The target is a glutaredoxin from Gammaproteobacteria, one of a family of small redox proteins.

Target sequence: MSDKVKITMYASEYCSYCMAARMLLKKKGVDYDEVLVTDDPALREEMERRSNRTSVPQIFIADQAIGGFDELYELEESGELDRILNQQQDITSN

Starting binder, a nanobody numbered sequentially along its chain: QVQLQESGGGLVQAGGSLRLSCAASGNTDGILLTGWYRQAPGKEREFVASIFSSGLTNYADSVKGRFTISRDNAKNTVYLQMNSLKPEDTAVYYCAVLAADTGGGGRIYQYWGQGTQVTVSS

Backbone model:
């Protein structure tokens, strides 16, 4: 097997989009690592280098950049997030 | 198993264009996401652009309006069209995929290509 999949979210404590992302990921029942960039210039710089973006949240699955809440939500609305997170619950039913 | 081969890198003058290709082979039916990343010497790898199997695209802020990611499903190939290149775009460019195990009950795996050098001279 190659690499084990890991979900990472860079976030701040007082961000409404971060709250929404947390709620969505918890609803999907996935474990994820949260990296709080609040008052931490080094972690914020790390997020900006990895994502090439300046806003929170920024979500990675393994080392792959997903984007922020808008992208995560679009994946949920399209059904693609379920395909990424759990292949055993294929939602191909109409 | 998915194998990835990047091509299309090279030396180009600032303001020029290049098109990178990421050809996927092996068990490609499970590919959910293909992305481009770049790493300059002494720096961490950073996101450039990605395309999901649904067609949804995502771009880094530093490349929006200059780079376009696209996919040719018949060739199992993802392209990165890079226009208006700048010296700061100089890096090794890697493609990567997230893929599902097609055996059912599947896990998600990550695969990386070997990289292609892009050098933008002033």
């Amino acid at each position: 097997m190659s690499d084990k999949v890991k979900i990472t979210m860079y976030a701040s404590e007082y961000c409404s989009y971060c709250m929404a992302a947390r709620m969505l990921l918890k609803k999907k029942g996935v474990d994820y690592d949260e990296v709080l960039v609040t008052d931490d210039p080094a972690l914020r710089e790390e997020m900006e280098r990895r994502s090439n973006r300046t806003s929170v949240p920024q979500i990675f699955i393994a080392d792959q950049a997903i984007g922020g809440f808008d992208e995560l939500y679009e994946l949920e609305e399209s059904g693609e997030l379920d395909r990424i997170l759990n292949q055993q619950q294929d939602i191909t039913s109409n | 198993q998915v194998q990835l081969q990047e091509s299309g890198g090279g030396l180009v003058q600032a303001g020029g264009s290049l098109r990178l290709s990421c050809a996927a082979s092996g068990n490609t039916d499970g590919i959910l996401l293909t992305g481009w990343y770049r790493q300059a010497p002494g720096k961490e790898r950073e996101f450039v652009a990605s395309i999901f199997s649904s067609g949804l695209t995502n771009y880094a802020d530093s490349v929006k309006g200059r780079f376009t990611i696209s996919r040719d499903n018949a060739k199992n190939t993802v392209y990165l069209q890079m226009n208006s290149l700048k010296p700061e775009d100089t890096a090794v460019y890697y493609c990567a995929v997230l893929a599902a195990d097609t055996g059912g009950g599947g896990r998600i795996y990550q695969y990386w290509g070997q990289g292609t050098q892009v050098t933008v001279s002033s």

The site on the target takes in a strand region (I61, Q64, A65, I66), helical residues including E71, L75, E80 and I84, and loop residues such as N52 and R53. Every structure and outcome here is computed, and none comes from an experiment. Mutations are always in the binder, and each variant is compared with the parent sequence, the best design so far.

## Lysine at 32

True or false: L32K is predicted to favor binding. False; it is predicted to disfavor it. In CDR1, L32 packs against the target's R83 and I84, whereas the lysine variant has no reliable pose. A positive charge probably sits poorly beside an arginine and a hydrophobic side chain.

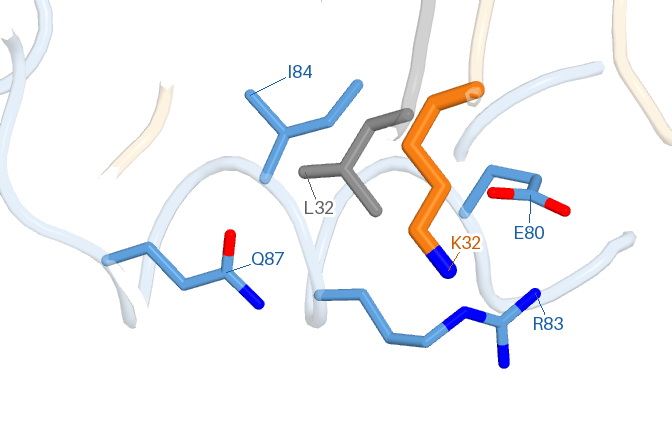
L32K near target E80, R83, I84 and Q87, with the old side chain gray, the new one orange and target residues blue. Here and below, any dashes link polar atoms that lie close in one sampled model; some don't hold up in repeat predictions, and the text doesn't count them.

## Positions 98 and 111

Does L98D/Y111S bind more tightly than the parent sequence? No, less tightly by prediction, with no settled pose. Both mutations lie in CDR3, where L98 rests on the target's I61 and Q64 and Y111 makes no steady contact. Putting a charge against isoleucine is the likelier culprit, though the pair cannot separate them.

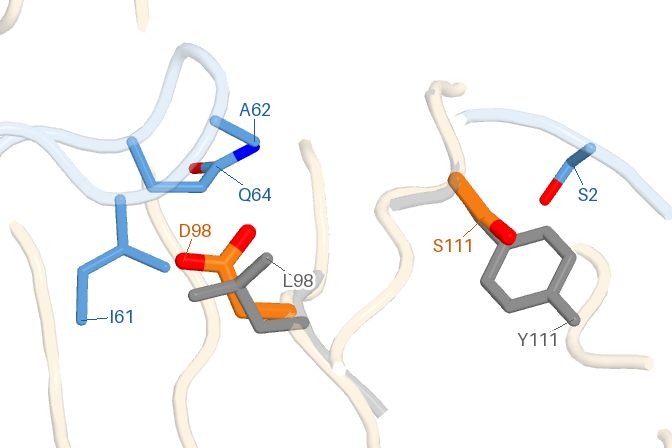
L98D/Y111S laid onto the earlier pose, with target S2, I61, A62 and Q64.

## Positions 58 and 59

Is the interaction likely to be reinforced by N58R/Y59P in CDR2? No, it is predicted to stay about as it is, so the parent sequence stands. Arginine keeps N58's hydrogen bond to the target's I66 backbone, adds one to target Q58, and packs on I66, G67 and E71. The binder's D61 also gains a salt bridge to target R53. However, both mutated positions lose their hydrogen bonds to R53, and the new arginine brings a like charge near it. Gains and losses may cancel.

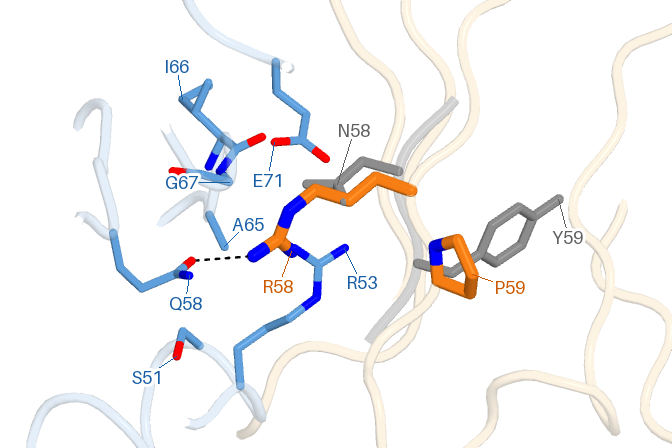
N58R/Y59P with target R53, Q58, I66, G67 and E71.

## Positions 53 and 96

Is S53N/A96M expected to make the binder stickier? No, less sticky, and its placement becomes uncertain. S53 in CDR2 hydrogen-bonds to the target's E80, while A96 in CDR3 grazes target Q64. Both replacements are larger, so either might crowd the interface.

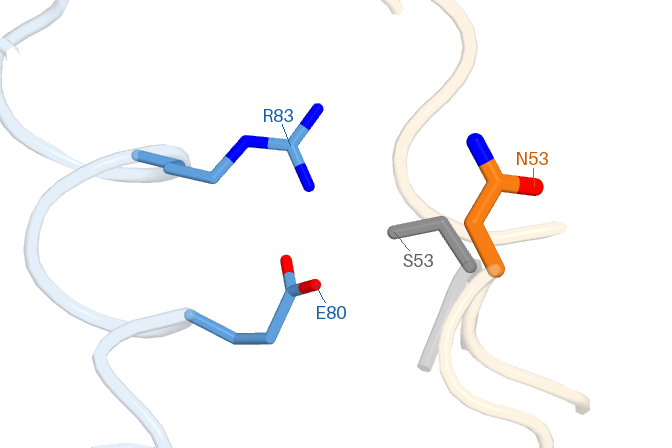
S53N laid onto the earlier pose, with target E80 and R83.

## Positions 52 and 54

Does the binder attach better after F52R/S54Y? No, it is predicted to attach less well, without a dependable pose. In CDR2, F52 covers the target's I66 and L75, and S54 just brushes target E80. Arginine seems a poor partner for that greasy patch, but the bulky tyrosine may share the blame.

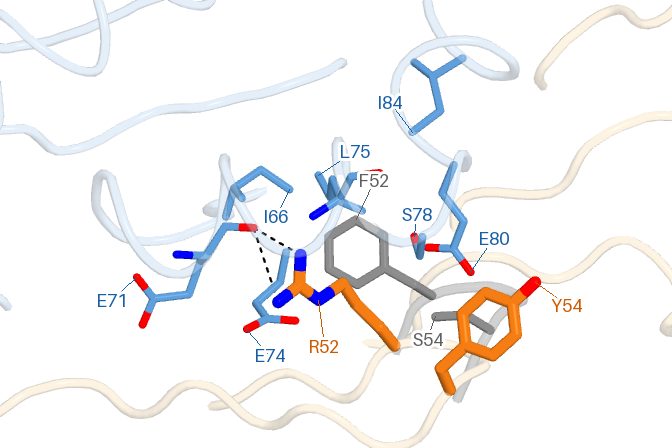
F52R/S54Y with target I66, L75, E80 and neighbors.

## Positions 54 and 59

True or false: S54H/Y59W should favor binding. False; the prediction is weaker binding and no clear docking arrangement. Histidine puts a ring where serine skims the target's E80. Y59 bonds to target R53 through its backbone, which tryptophan could also do, so bulk at either position may be the trouble.

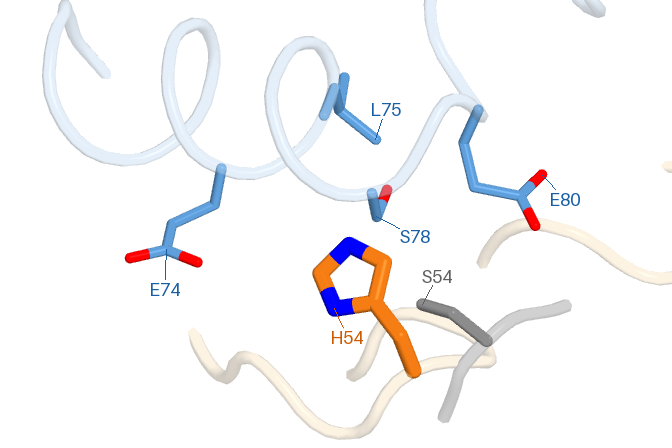
S54H with target E74, L75, S78 and E80.

## Isoleucine at 52

Does F52I bind more tightly? No, less tightly by prediction, and the pose is unresolved. Isoleucine is hydrophobic too, but smaller and branched near the backbone. It probably cannot cover the target's I66 and L75 as the flat ring does.

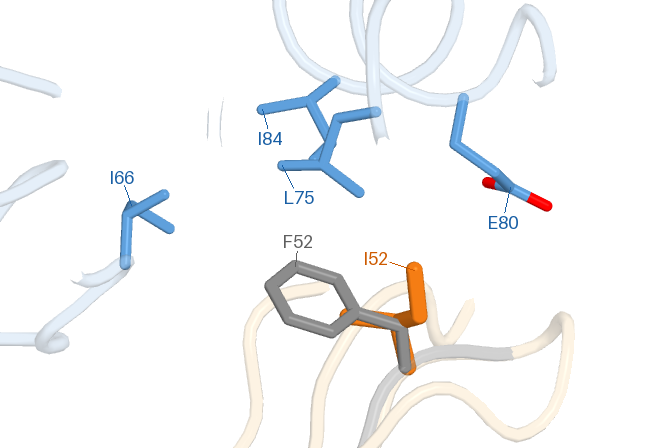
F52I laid onto the earlier pose, with target I66, L75, E80 and I84.

## Aspartate at 54

Is the interaction reinforced by S54D? No, it is predicted to be undermined, leaving no trustworthy pose. Aspartate would bring a negative charge beside the target's E80. Since tyrosine and histidine here also appear in weaker variants, a small, neutral residue seems the best fit.

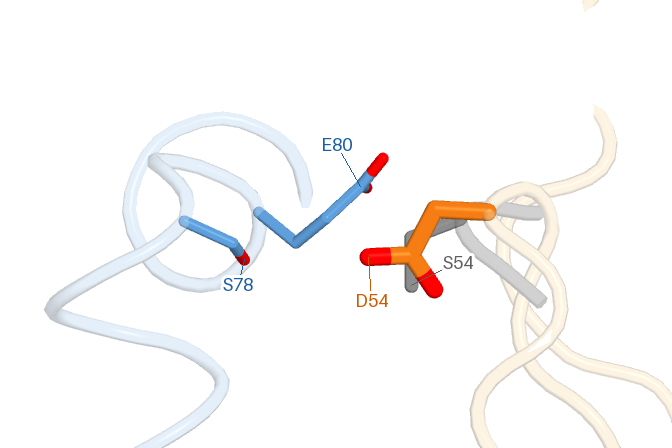
S54D laid onto the earlier pose, with target S78 and E80.

## Positions 50 and 98

Is S50I/L98F likely to make the binder stickier? No, it is computed to be less sticky, with no firm placement. S50 in CDR2 lightly touches the target's A65, and L98 already lies against target I61 and Q64. There may be no room for extra hydrophobic bulk at one or both.

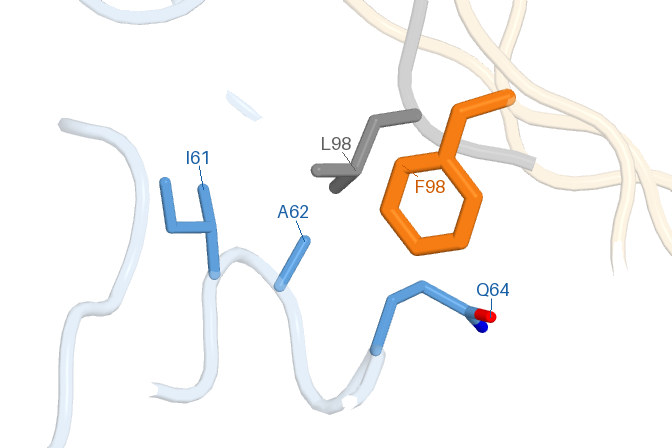
L98F with target I61, A62 and Q64.

## Proline at 58

Does the binder attach better after N58P? Yes, it is predicted to, and this variant becomes the parent sequence. Proline gives up hydrogen bonds to the target's R53 and I66 backbone and instead packs on E71. Elsewhere, binder D61 gains a hydrogen bond to the target's T54 backbone, and binder V97 bonds through its backbone to target Q64. That glutamine loses its packing with binder L33 and its hydrogen bond with Y37. Proline's rigidity may help the binder settle into a better seat.

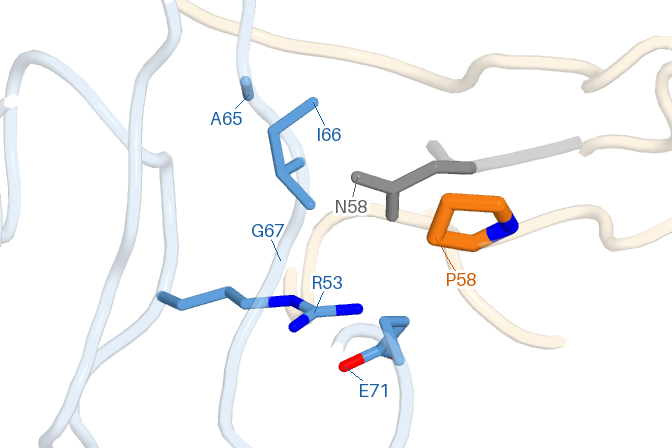
N58P with target R53, A65, I66, G67 and E71.

## Positions 53 and 100

True or false: S53A/A100G is expected to favor binding. True, and both mutations are carried forward. Alanine loses serine's hydrogen bond and only grazes the target's E80 and R83, while binder S54 now packs on E80. Position 100 in CDR3 skims target Q87 before and after. Smaller side chains may let the loops settle, but neither mutation can be credited alone.

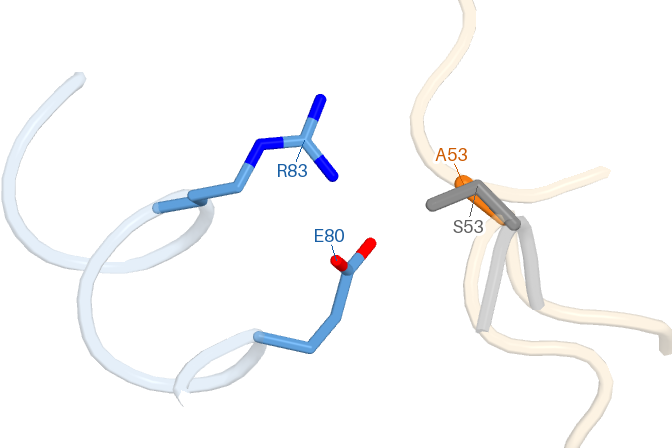
S53A with target E80 and R83.

## Positions 107 and 110

Does R107E/Q110E in CDR3 bind more tightly? No, it is predicted to bind far less tightly. Position 107 loses its packing and salt bridge with the target's D3 and only brushes Q87 and Q88. E110 keeps hydrogen bonds to target Q64 and the D63 backbone, but sets its charge near D63's own. Binder E46 also loses its packing on target N52. Repulsion from this acidic surface is a plausible cause.

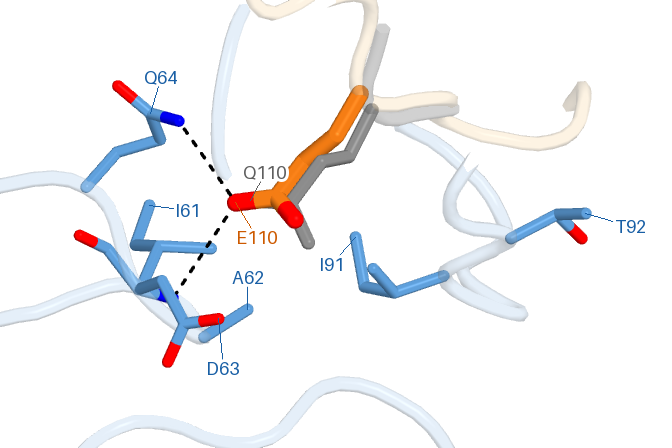
Q110E with target D63, Q64 and neighbors.

## Aromatics at 58 and 59

Is the interaction reinforced by P58Y/Y59W? No, the prediction has it badly undermined, with no credible pose. Tyrosine replaces the proline resting on the target's E71, and tryptophan enlarges the residue whose backbone holds target R53. Y59W has now appeared in two weaker variants, but never alone.

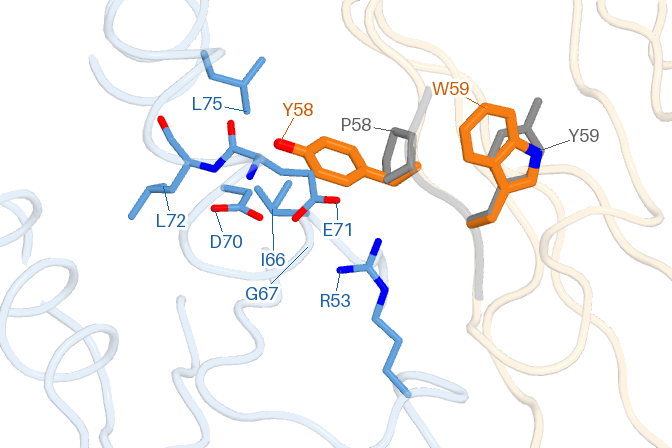
P58Y/Y59W laid onto the earlier pose, with target R53, I66, E71 and neighbors.

## Glutamine at 109

Is Y109Q likely to make the binder stickier? Yes, it is predicted to be stickier, and it joins the parent sequence. Neither residue at this CDR3 position steadily touches the target, so direct contacts do not explain the gain. Over in CDR2, F52 now reaches the target's E80, and S54 trades packing on E80 for a hydrogen bond.

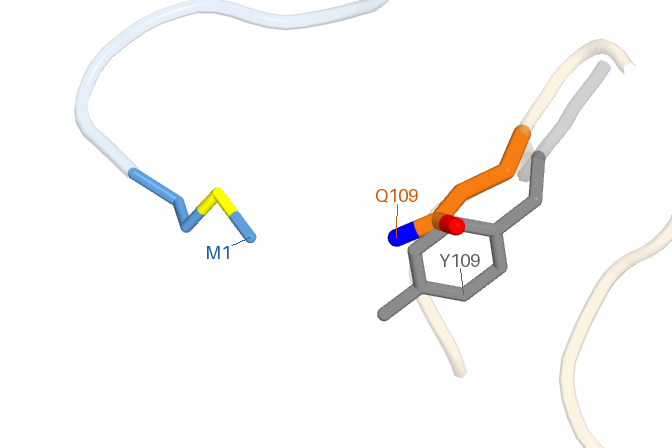
Y109Q with target M1.

## Lysine at 107

Does the binder attach better after R107K? No, it is predicted to attach about as before, so arginine stays. In the current parent sequence, R107 hydrogen-bonds to the target's D3 backbone, whereas lysine packs on D3 and forms a salt bridge. Either positive side chain appears to serve.

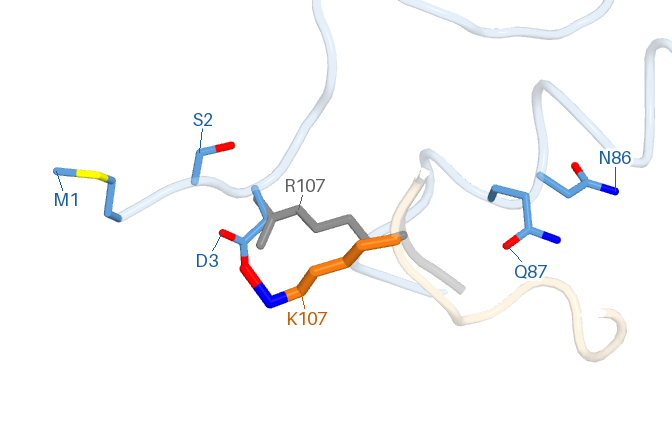
R107K with target D3 and neighbors.

## Leucine at 52

True or false: F52L should favor binding. False; it is predicted to disfavor it strongly, and no convincing pose emerges. F52 now spans the target's I66, L75, E80 and I84. With leucine and isoleucine both falling short, the ring's size and shape seem to matter beyond hydrophobicity.

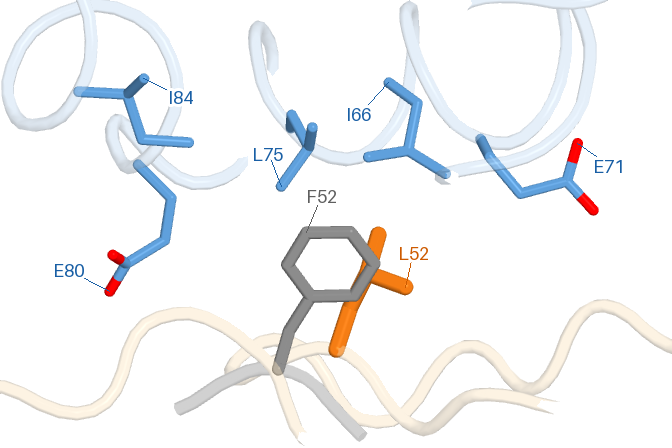
F52L with target I66, E71, L75, E80 and I84.

## Aspartate at 56

Does L56D bind more tightly? No, far less tightly by prediction. L56 in CDR2 lies on the target's E71, E74 and L75, but the variant docks differently, with D56 against target M23. Aspartate probably both forfeits the hydrophobic contact and repels the glutamates.

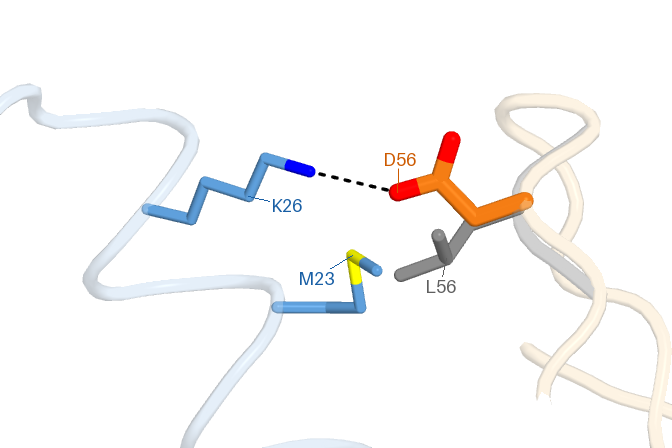
L56D with target M23 and K26, the old binder laid onto the new pose.

## Aspartate at 58

Is the interaction reinforced by P58D? No, it is predicted to be greatly undermined, and the pose becomes unreliable. Proline packs on the target's E71, which would likely repel aspartate. Asparagine and arginine both allow a pose here, so losing the proline ring is probably not the whole explanation.

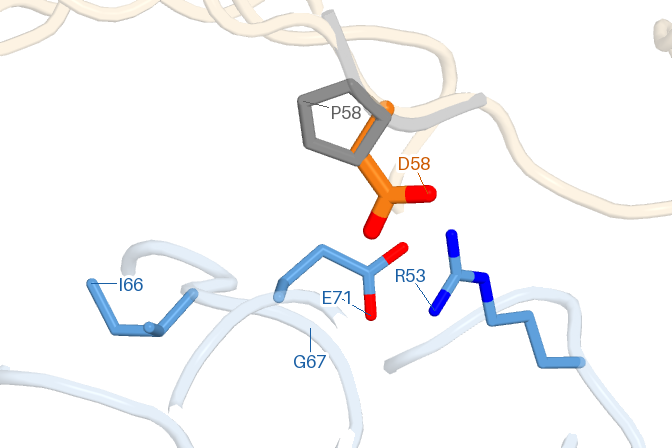
P58D laid onto the earlier pose, with target R53, I66, G67 and E71.

## What this target wants

The best design carries S53A/N58P/A100G/Y109Q. It is predicted to bind far better than the start, with moderate confidence in its interface.

Final sequence: QVQLQESGGGLVQAGGSLRLSCAASGNTDGILLTGWYRQAPGKEREFVASIFASGLTPYADSVKGRFTISRDNAKNTVYLQMNSLKPEDTAVYYCAVLAGDTGGGGRIQQYWGQGTQVTVSS

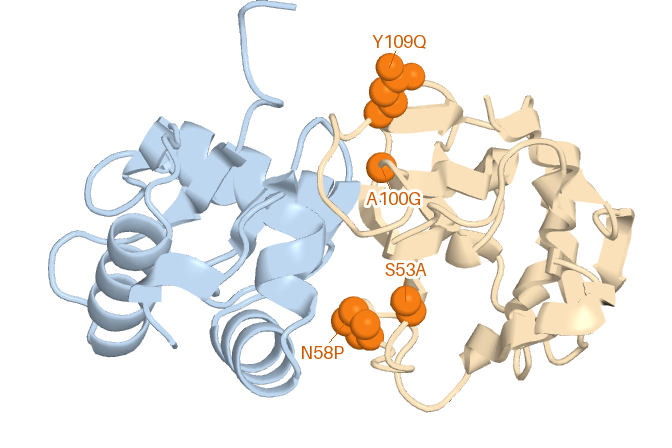
The final complex, target pale blue and binder pale orange, with side chains that differ from the start as orange spheres.

The predictions favor a well-fitted hydrophobic face: phenylalanine at binder position 52 over the target's I66, L75 and I84, and leucines at 32 and 56. Binder L98 and I108 extend that face, though the evidence for L98 comes from paired mutations and I108 is untested. CDR2 does best with small residues at 53 and 54 beside target E80, and proline at 58 against target E71. In CDR3, the favored combination is arginine or lysine at 107, glutamine at 109, and glutamine at 110 bonding to target D63 and Q64. Framework residues Y37, E44, F47 and D61 add polar contacts with target A65, R49, R50 and N52, but none is varied here.

The predictions argue against acidic side chains facing the target's carboxylates, charges on its hydrophobic patches, aliphatic substitutes for F52 and, more tentatively, extra bulk at positions already close to the target.